Interviewer: An arginine stands out from a target helix, beside a patch of valine, leucine and isoleucine. That is our site, on an Xcc1710-like domain-containing protein from Thiohalobacter.

The target sequence is: MHPGAAGDYLVSMHFAQDTNTGSYAIRGYGPGEIRINEDVYRESLIISATRLSTDWPPETMAELQLEHIDVLLGMEPEILVLGTGASLRFPQAAIMHRVQAAGVGLEVMDTAAACRTFAVLASEDRNVVAALMMI

The starting 69-residue minibinder is: DDDEEERAERAMERFGRFAQPLAENSDDRDARKVERFYKKFEDNSEIFPGNPDDIDRLFRLLLRLLRPP

Structure prediction before any mutation:
Amino acid sequence: MHPGAAGDYLVSMHFAQDTNTGSYAIRGYGPGEIRINEDVYRESLIISATRLSTDWPPETMAELQLEHIDVLLGMEPEILVLGTGASLRFPQAAIMHRVQAAGVGLEVMDTAAACRTFAVLASEDRNVVAALMMI
Amino acid sequence: DDDEEERAERAMERFGRFAQPLAENSDDRDARKVERFYKKFEDNSEIFPGNPDDIDRLFRLLLRLLRPP
Repeated sequence: MHPGAAGDYLVSMHFAQDTNTGSYAIRGYGPGEIRINEDVYRESLIISATRLSTDWPPETMAELQLEHIDVLLGMEPEILVLGTGASLRFPQAAIMHRVQAAGVGLEVMDTAAACRTFAVLASEDRNVVAALMMI
Repeated sequence: DDDEEERAERAMERFGRFAQPLAENSDDRDARKVERFYKKFEDNSEIFPGNPDDIDRLFRLLLRLLRPP
């Protein structure tokens, strides 16, 4: 058994009730990976309780552009959680302004915190969207 | 640090004082939403840091989601 394998440092989350509606839930995370339901993802992604996309191009905060934000705003989130990777990084002022002008609550945090935050907040009733870069 | 534990305890007490009137003065759906969010937090309490900033952020966002759009 090799210490430091992915399973040894992956944070697992617990859901006591059955989420039997086909919704998406973050089940765990660690360096380079996020587990959503039964699958593991290793690239930037967009998630809400009802939608999951791996077609979101920026892998790092340095690559984040307004066009990537416009995709998120098109989902009409009430709260937009931005997971910035292994460490907290703030987006450019132009991005902050665009989200504020749309009336969307933007929450910027490192991706580990974003996974924990989304896991508690997500529901099918209110539209919480997370855009997550890998840790 | 004992200071961070005290801040976490105060944040949980603030949430409890806020949530109690919501449960008493809101319809059963809103009360059940509060209970569901709190249970998710408790079921995963070992993975949240004892950092009050994380707790305060989560409660602030929960409060926003409990208000009408």

How do they meet?

Designer: All structures and outcomes here come from computation, not experiment. The binder's second and third helices cover target I79, V120 and L121, with salt bridges to target E107, D125 and that arginine, R116. Each mutant is compared with the parent, the best design so far.

Interviewer: Binder R64, in helix 3, rests against target I79. What does R64->G do?

Designer: It is expected to hurt, and the mutant has no reliable pose. Glycine removes the side chain covering I79 and may also loosen the helix.

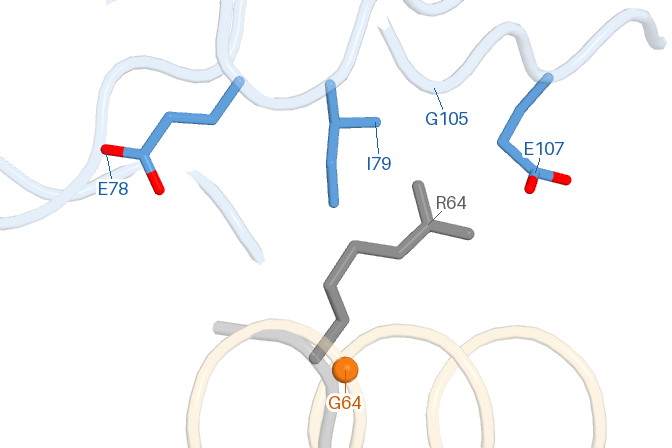
R64->G near target E78, I79 and E107, with the old side chain gray, the new one orange and target residues blue. The close-ups each come from a single predicted structure, whose polar contacts are dashed; the text counts only contacts that most of the models share.

Interviewer: P69, at the binder's tip, lies against target R126. And P69->Q?

Designer: That is predicted to be damaging, with no dependable placement. Proline's rigid ring may help settle the tail against R126.

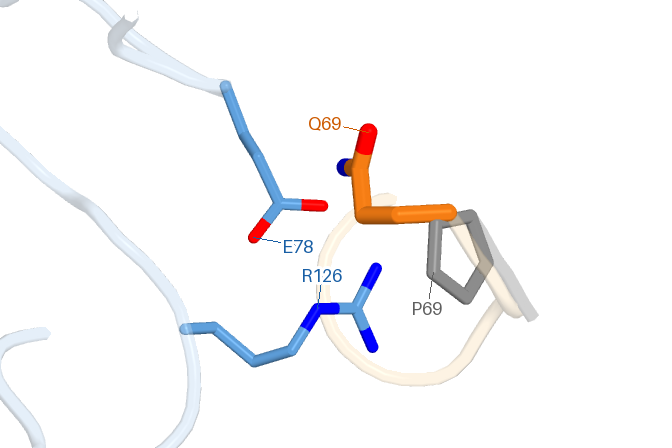
P69->Q overlaid on the parent's pose, near target E78 and R126.

Interviewer: In helix 2, K40 touches target V120 and hydrogen-bonds to the backbone of A122. What about K40->L?

Designer: The change is predicted to be tolerated, without a gain, so the parent stays. Leucine keeps the V120 contact but cannot make the hydrogen bond. Small shifts elsewhere, such as binder R57 meeting target T117, may compensate.

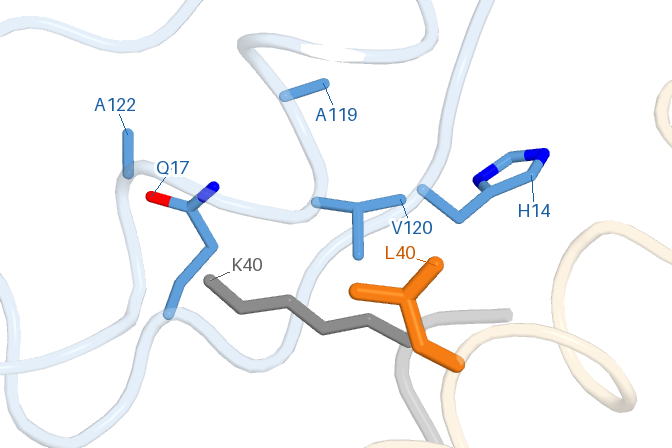
K40->L near target A119, V120 and A122.

Interviewer: Now R64->F, P68->Y and P69->W together. R64 covers target I79, while in the tail P68 grazes target R126 and P69 lies against it.

Designer: This is expected to hurt badly. No convincing pose emerges. The aromatic rings may be too bulky here, though no single change can be blamed.

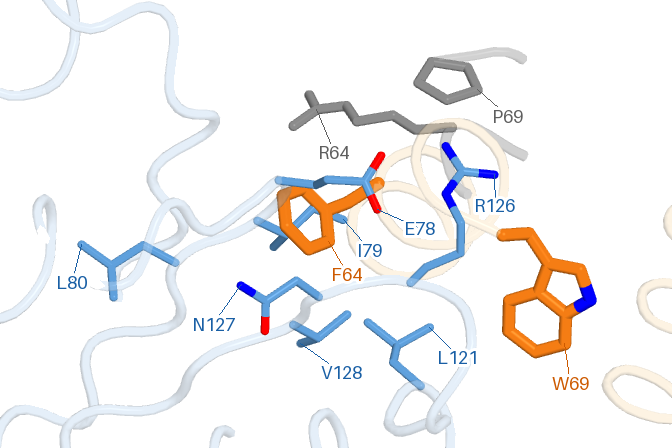
R64->F and P69->W overlaid on the parent's pose, near target E78, I79 and R126.

Interviewer: K39, in helix 2, only brushes target A16. How does K39->I fare?

Designer: The prediction is that it is damaging. Isoleucine finds no lasting partner, and binder L62 loses target L121. The old contact is too faint to explain this well.

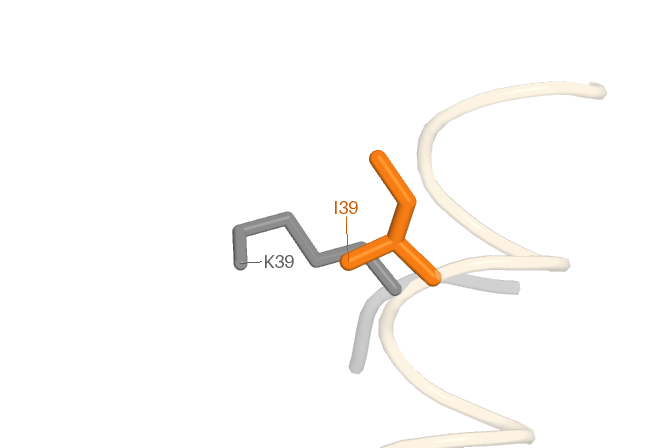
K39->I with the parent overlaid on the new pose and no target residue close enough to draw.

Interviewer: L62, in helix 3, sits against target L121. What happens with L62->M?

Designer: It is expected to help, and this mutant becomes the parent. Methionine hardly reaches L121, but binder N44 gains target V120, and binder F48 gains target R27 and Y29. The benefit may be indirect, with a flexible side chain letting helix 2 settle differently.

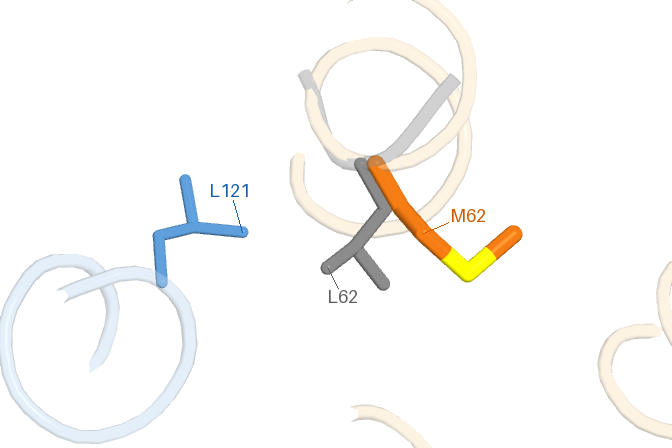
L62->M beside target L121.

Interviewer: F37, in helix 2, contacts target L121 in this parent. What of F37->A?

Designer: That change is predicted to be damaging. Alanine merely skims target V120, and the contacts just gained by N44 and F48 vanish, although N44 returns to target M13 and H14. The ring probably fills hydrophobic space that a methyl group cannot.

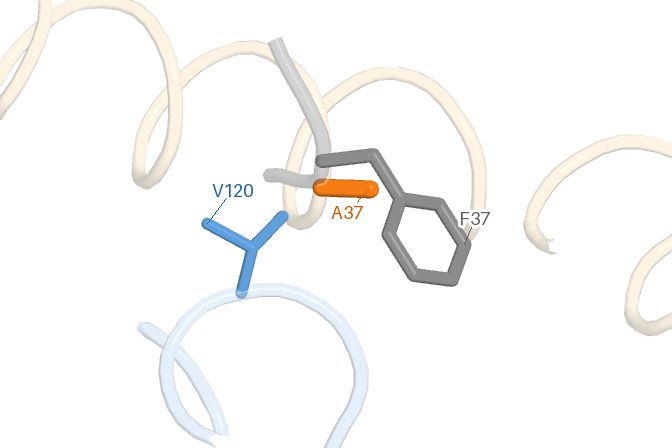
F37->A near target V120, with the parent overlaid on the new pose.

Interviewer: Suppose F37->A comes with D43->E and F48->L, all in helix 2. F37 touches target L121, D43 has no regular partner, and F48 lies on target R27, G28, Y29 and R116.

Designer: The combination is predicted to be severely damaging and has no trustworthy pose. F37->A is unfavorable alone, but the shares of the other changes cannot be separated.

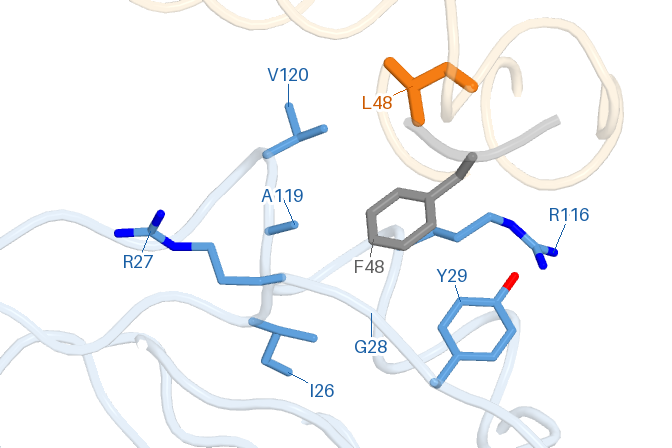
F48->L overlaid on the parent's pose, near target R27, G28, Y29 and R116.

Interviewer: Next come E5->A, F48->L and P49->A. E5, in helix 1, has no steady target contact, F48 covers that same patch, and neighboring P49 grazes target R116.

Designer: Together they are expected to help, and all are carried forward. None of the new side chains holds a steady contact. Instead, binder K40 gains target T19, and binder D43 meets target H14 and hydrogen-bonds to the backbone of A16. Replacing proline might relax the end of helix 2, but no change is isolated. The ring at 48 appears dispensable in this setting.

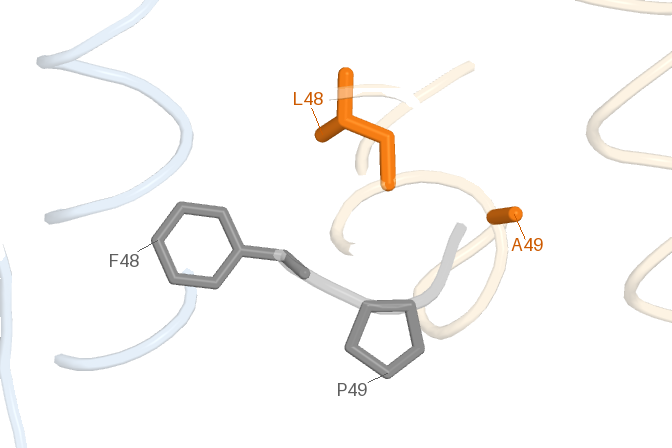
F48->L and P49->A with the parent overlaid on the new pose and no target residue close enough to draw.

Interviewer: How about K40->R, L58->M and L65->F? K40 touches target F15, T19 and V120 and bonds to the V120 and A122 backbone. In helix 3, L58 covers target T117, V120 and L121, while L65 covers I79, R126 and V128 and makes a backbone hydrogen bond to R126.

Designer: They are expected to hurt considerably. R40 adds a hydrogen bond to the target's T19 backbone and F65 adds L121, but M58 trades L121 for R116, and binder D43 and N44 lose contacts. Larger side chains may disturb the fit even while making new contacts.

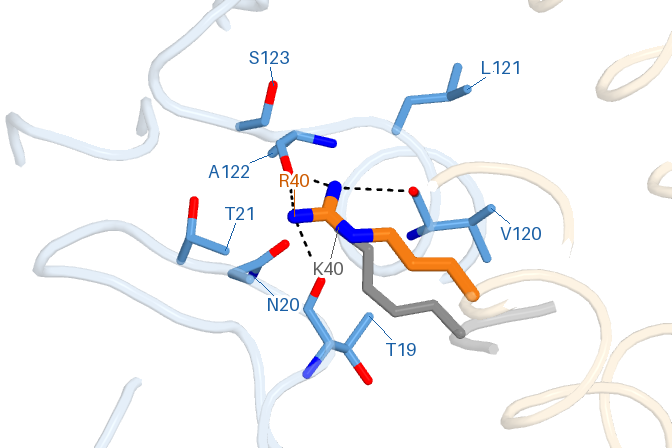
K40->R near target T19, V120 and A122.

Interviewer: Take E46->V, D54->L and L65->S. E46, in helix 2, has no stable partner, D54 in helix 3 forms a salt bridge with target R116, and L65 covers target I79, R126 and V128.

Designer: This set is predicted to be highly damaging, leaving the pose uncertain. Leucine cannot pair with arginine's charge, and serine offers little hydrophobic surface. Either loss could matter.

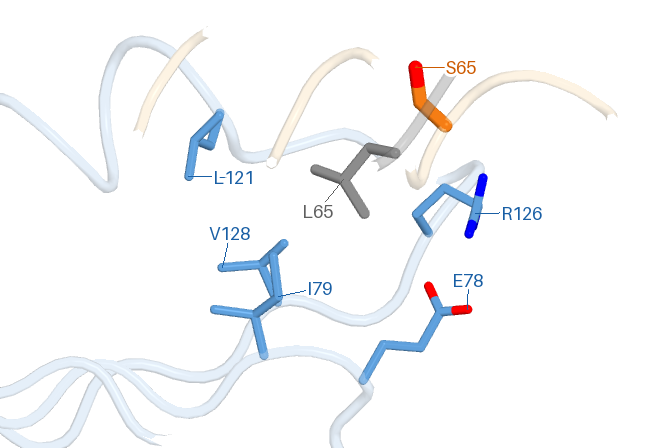
L65->S overlaid on the parent's pose, near target I79, L121, R126 and V128.

Interviewer: And F41->S, D43->W and L66->Y? F41, in helix 2, brushes target V120, D43 engages target H14 and the A16 backbone, and L66, in helix 3, skims target R126.

Designer: They are expected to hurt a great deal, again without a credible pose. F41 and L66 may support the binder's own fold, and tryptophan may crowd the interface, but the cause is unresolved.

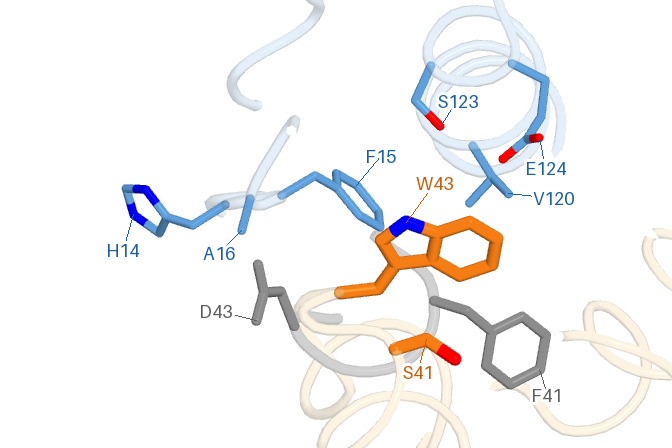
D43->W and F41->S near target H14, A16 and V120.

Interviewer: L61, in helix 3, nestles against target I79, E107 and L121. What does L61->I do?

Designer: It is predicted to be damaging. Isoleucine keeps the same partners, but binder K40 loses its bond to target A122, and D43 lets go of H14 and A16. Branching nearer the backbone may subtly alter the fit, and it suits a helix less well.

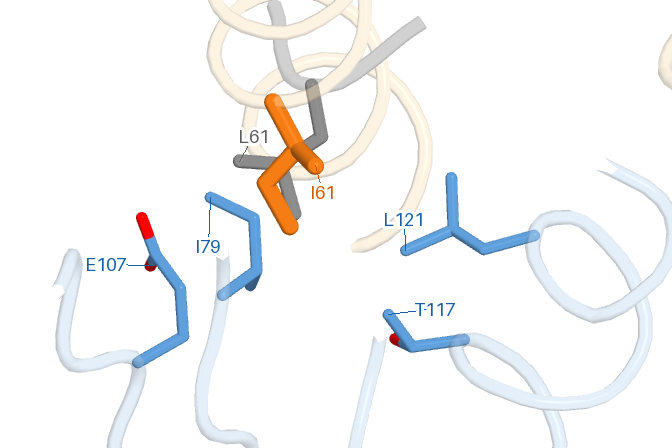
L61->I among target I79, E107, T117 and L121.

Interviewer: I47, in helix 2, touches target V11, M13 and R116. What about I47->R?

Designer: That is predicted to be strongly advantageous, giving a new parent. Arginine leaves V11 and M13 and lies against target Y29 and R116, while binder N44 regains V120. Its flat, charged end may interact favorably with the tyrosine ring, and arginines can stack despite their like charges. The D43 contacts disappear here too, so they seem inessential.

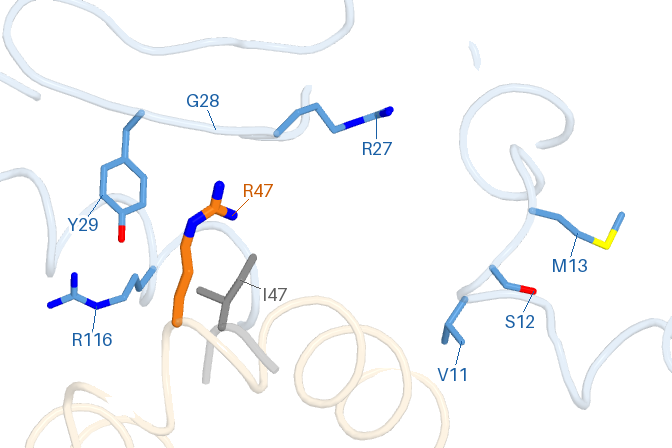
I47->R near target V11, M13, Y29 and R116.

Interviewer: Consider L58->I, L65->N and P69->Q. L58 covers target T117, V120 and L121, L65 contacts I79, L121, R126 and V128, and P69 rests on R126.

Designer: Those are expected to hurt substantially. I58 loses L121, Q69 has no steady partner, and N65 keeps only R126, with a hydrogen bond. Binder F37 and L61 also lose hydrophobic contacts. A new salt bridge from binder R64 to target E107 apparently cannot offset the poorer packing.

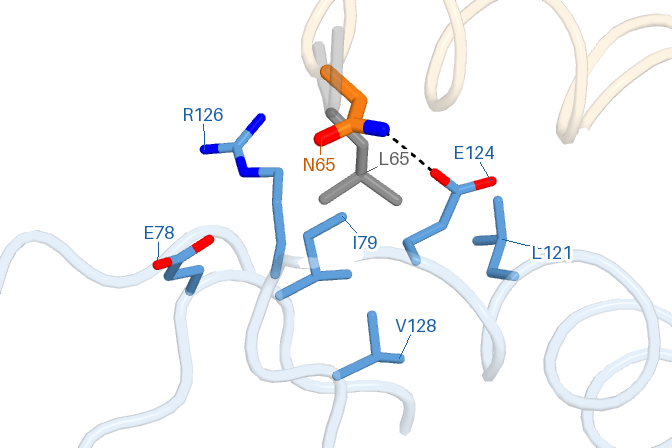
L65->N near target I79, L121, R126 and V128.

Interviewer: What about L58->M alone, replacing the leucine on target T117, V120 and L121?

Designer: It is predicted to be damaging. Methionine keeps T117 and V120 but loses L121, although binder M62 picks that up. Every replacement tried at 58 loses this contact, suggesting that leucine's shape fits best.

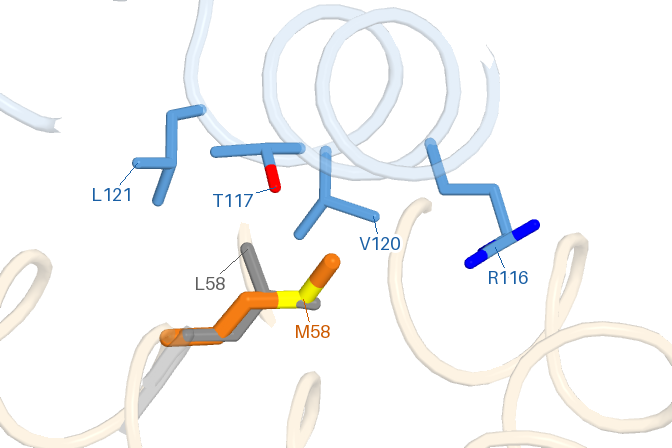
L58->M near target T117, V120 and L121.

Interviewer: Which design comes out best overall?

Designer: The one carrying E5->A, I47->R, F48->L, P49->A and L62->M. Its interface is confidently modelled, and it is predicted to be far better than the start.

Its sequence is: DDDEAERAERAMERFGRFAQPLAENSDDRDARKVERFYKKFEDNSERLAGNPDDIDRLFRLMLRLLRPP

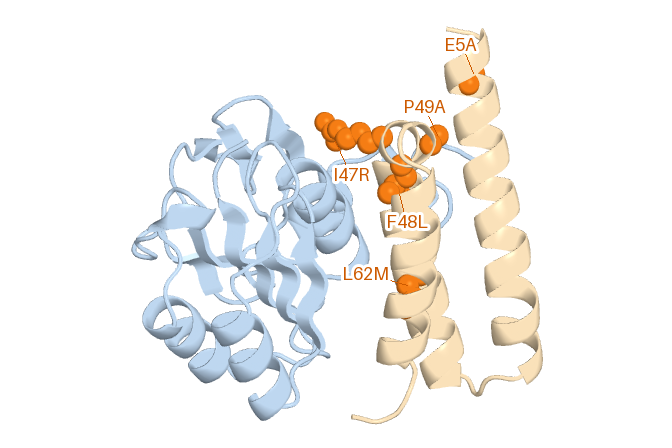
The final complex, with the target pale blue, the binder pale orange and side chains that differ from the start as orange spheres.

Interviewer: So what does this target want from a binder?

Designer: The predictions favor a closely fitted hydrophobic center over target I79, V120 and L121: phenylalanine at binder position 37 and leucines at 58, 61 and 65, with methionine at 62 alongside. Around it, they favor R47 against target Y29 and R116, R64 over target I79, and P69 against target R126. The best design also keeps salt bridges from D54 to target R116 and from R60 to target E107, though neither is tested alone. Position 40 accepts lysine or leucine against target V120.

They disfavor shrinking F37 or R64, and even conservative swaps at 58 and 61. On the weaker evidence of combined changes, they also argue against polar residues at 65 and bulky aromatics at the binder's C-terminal end.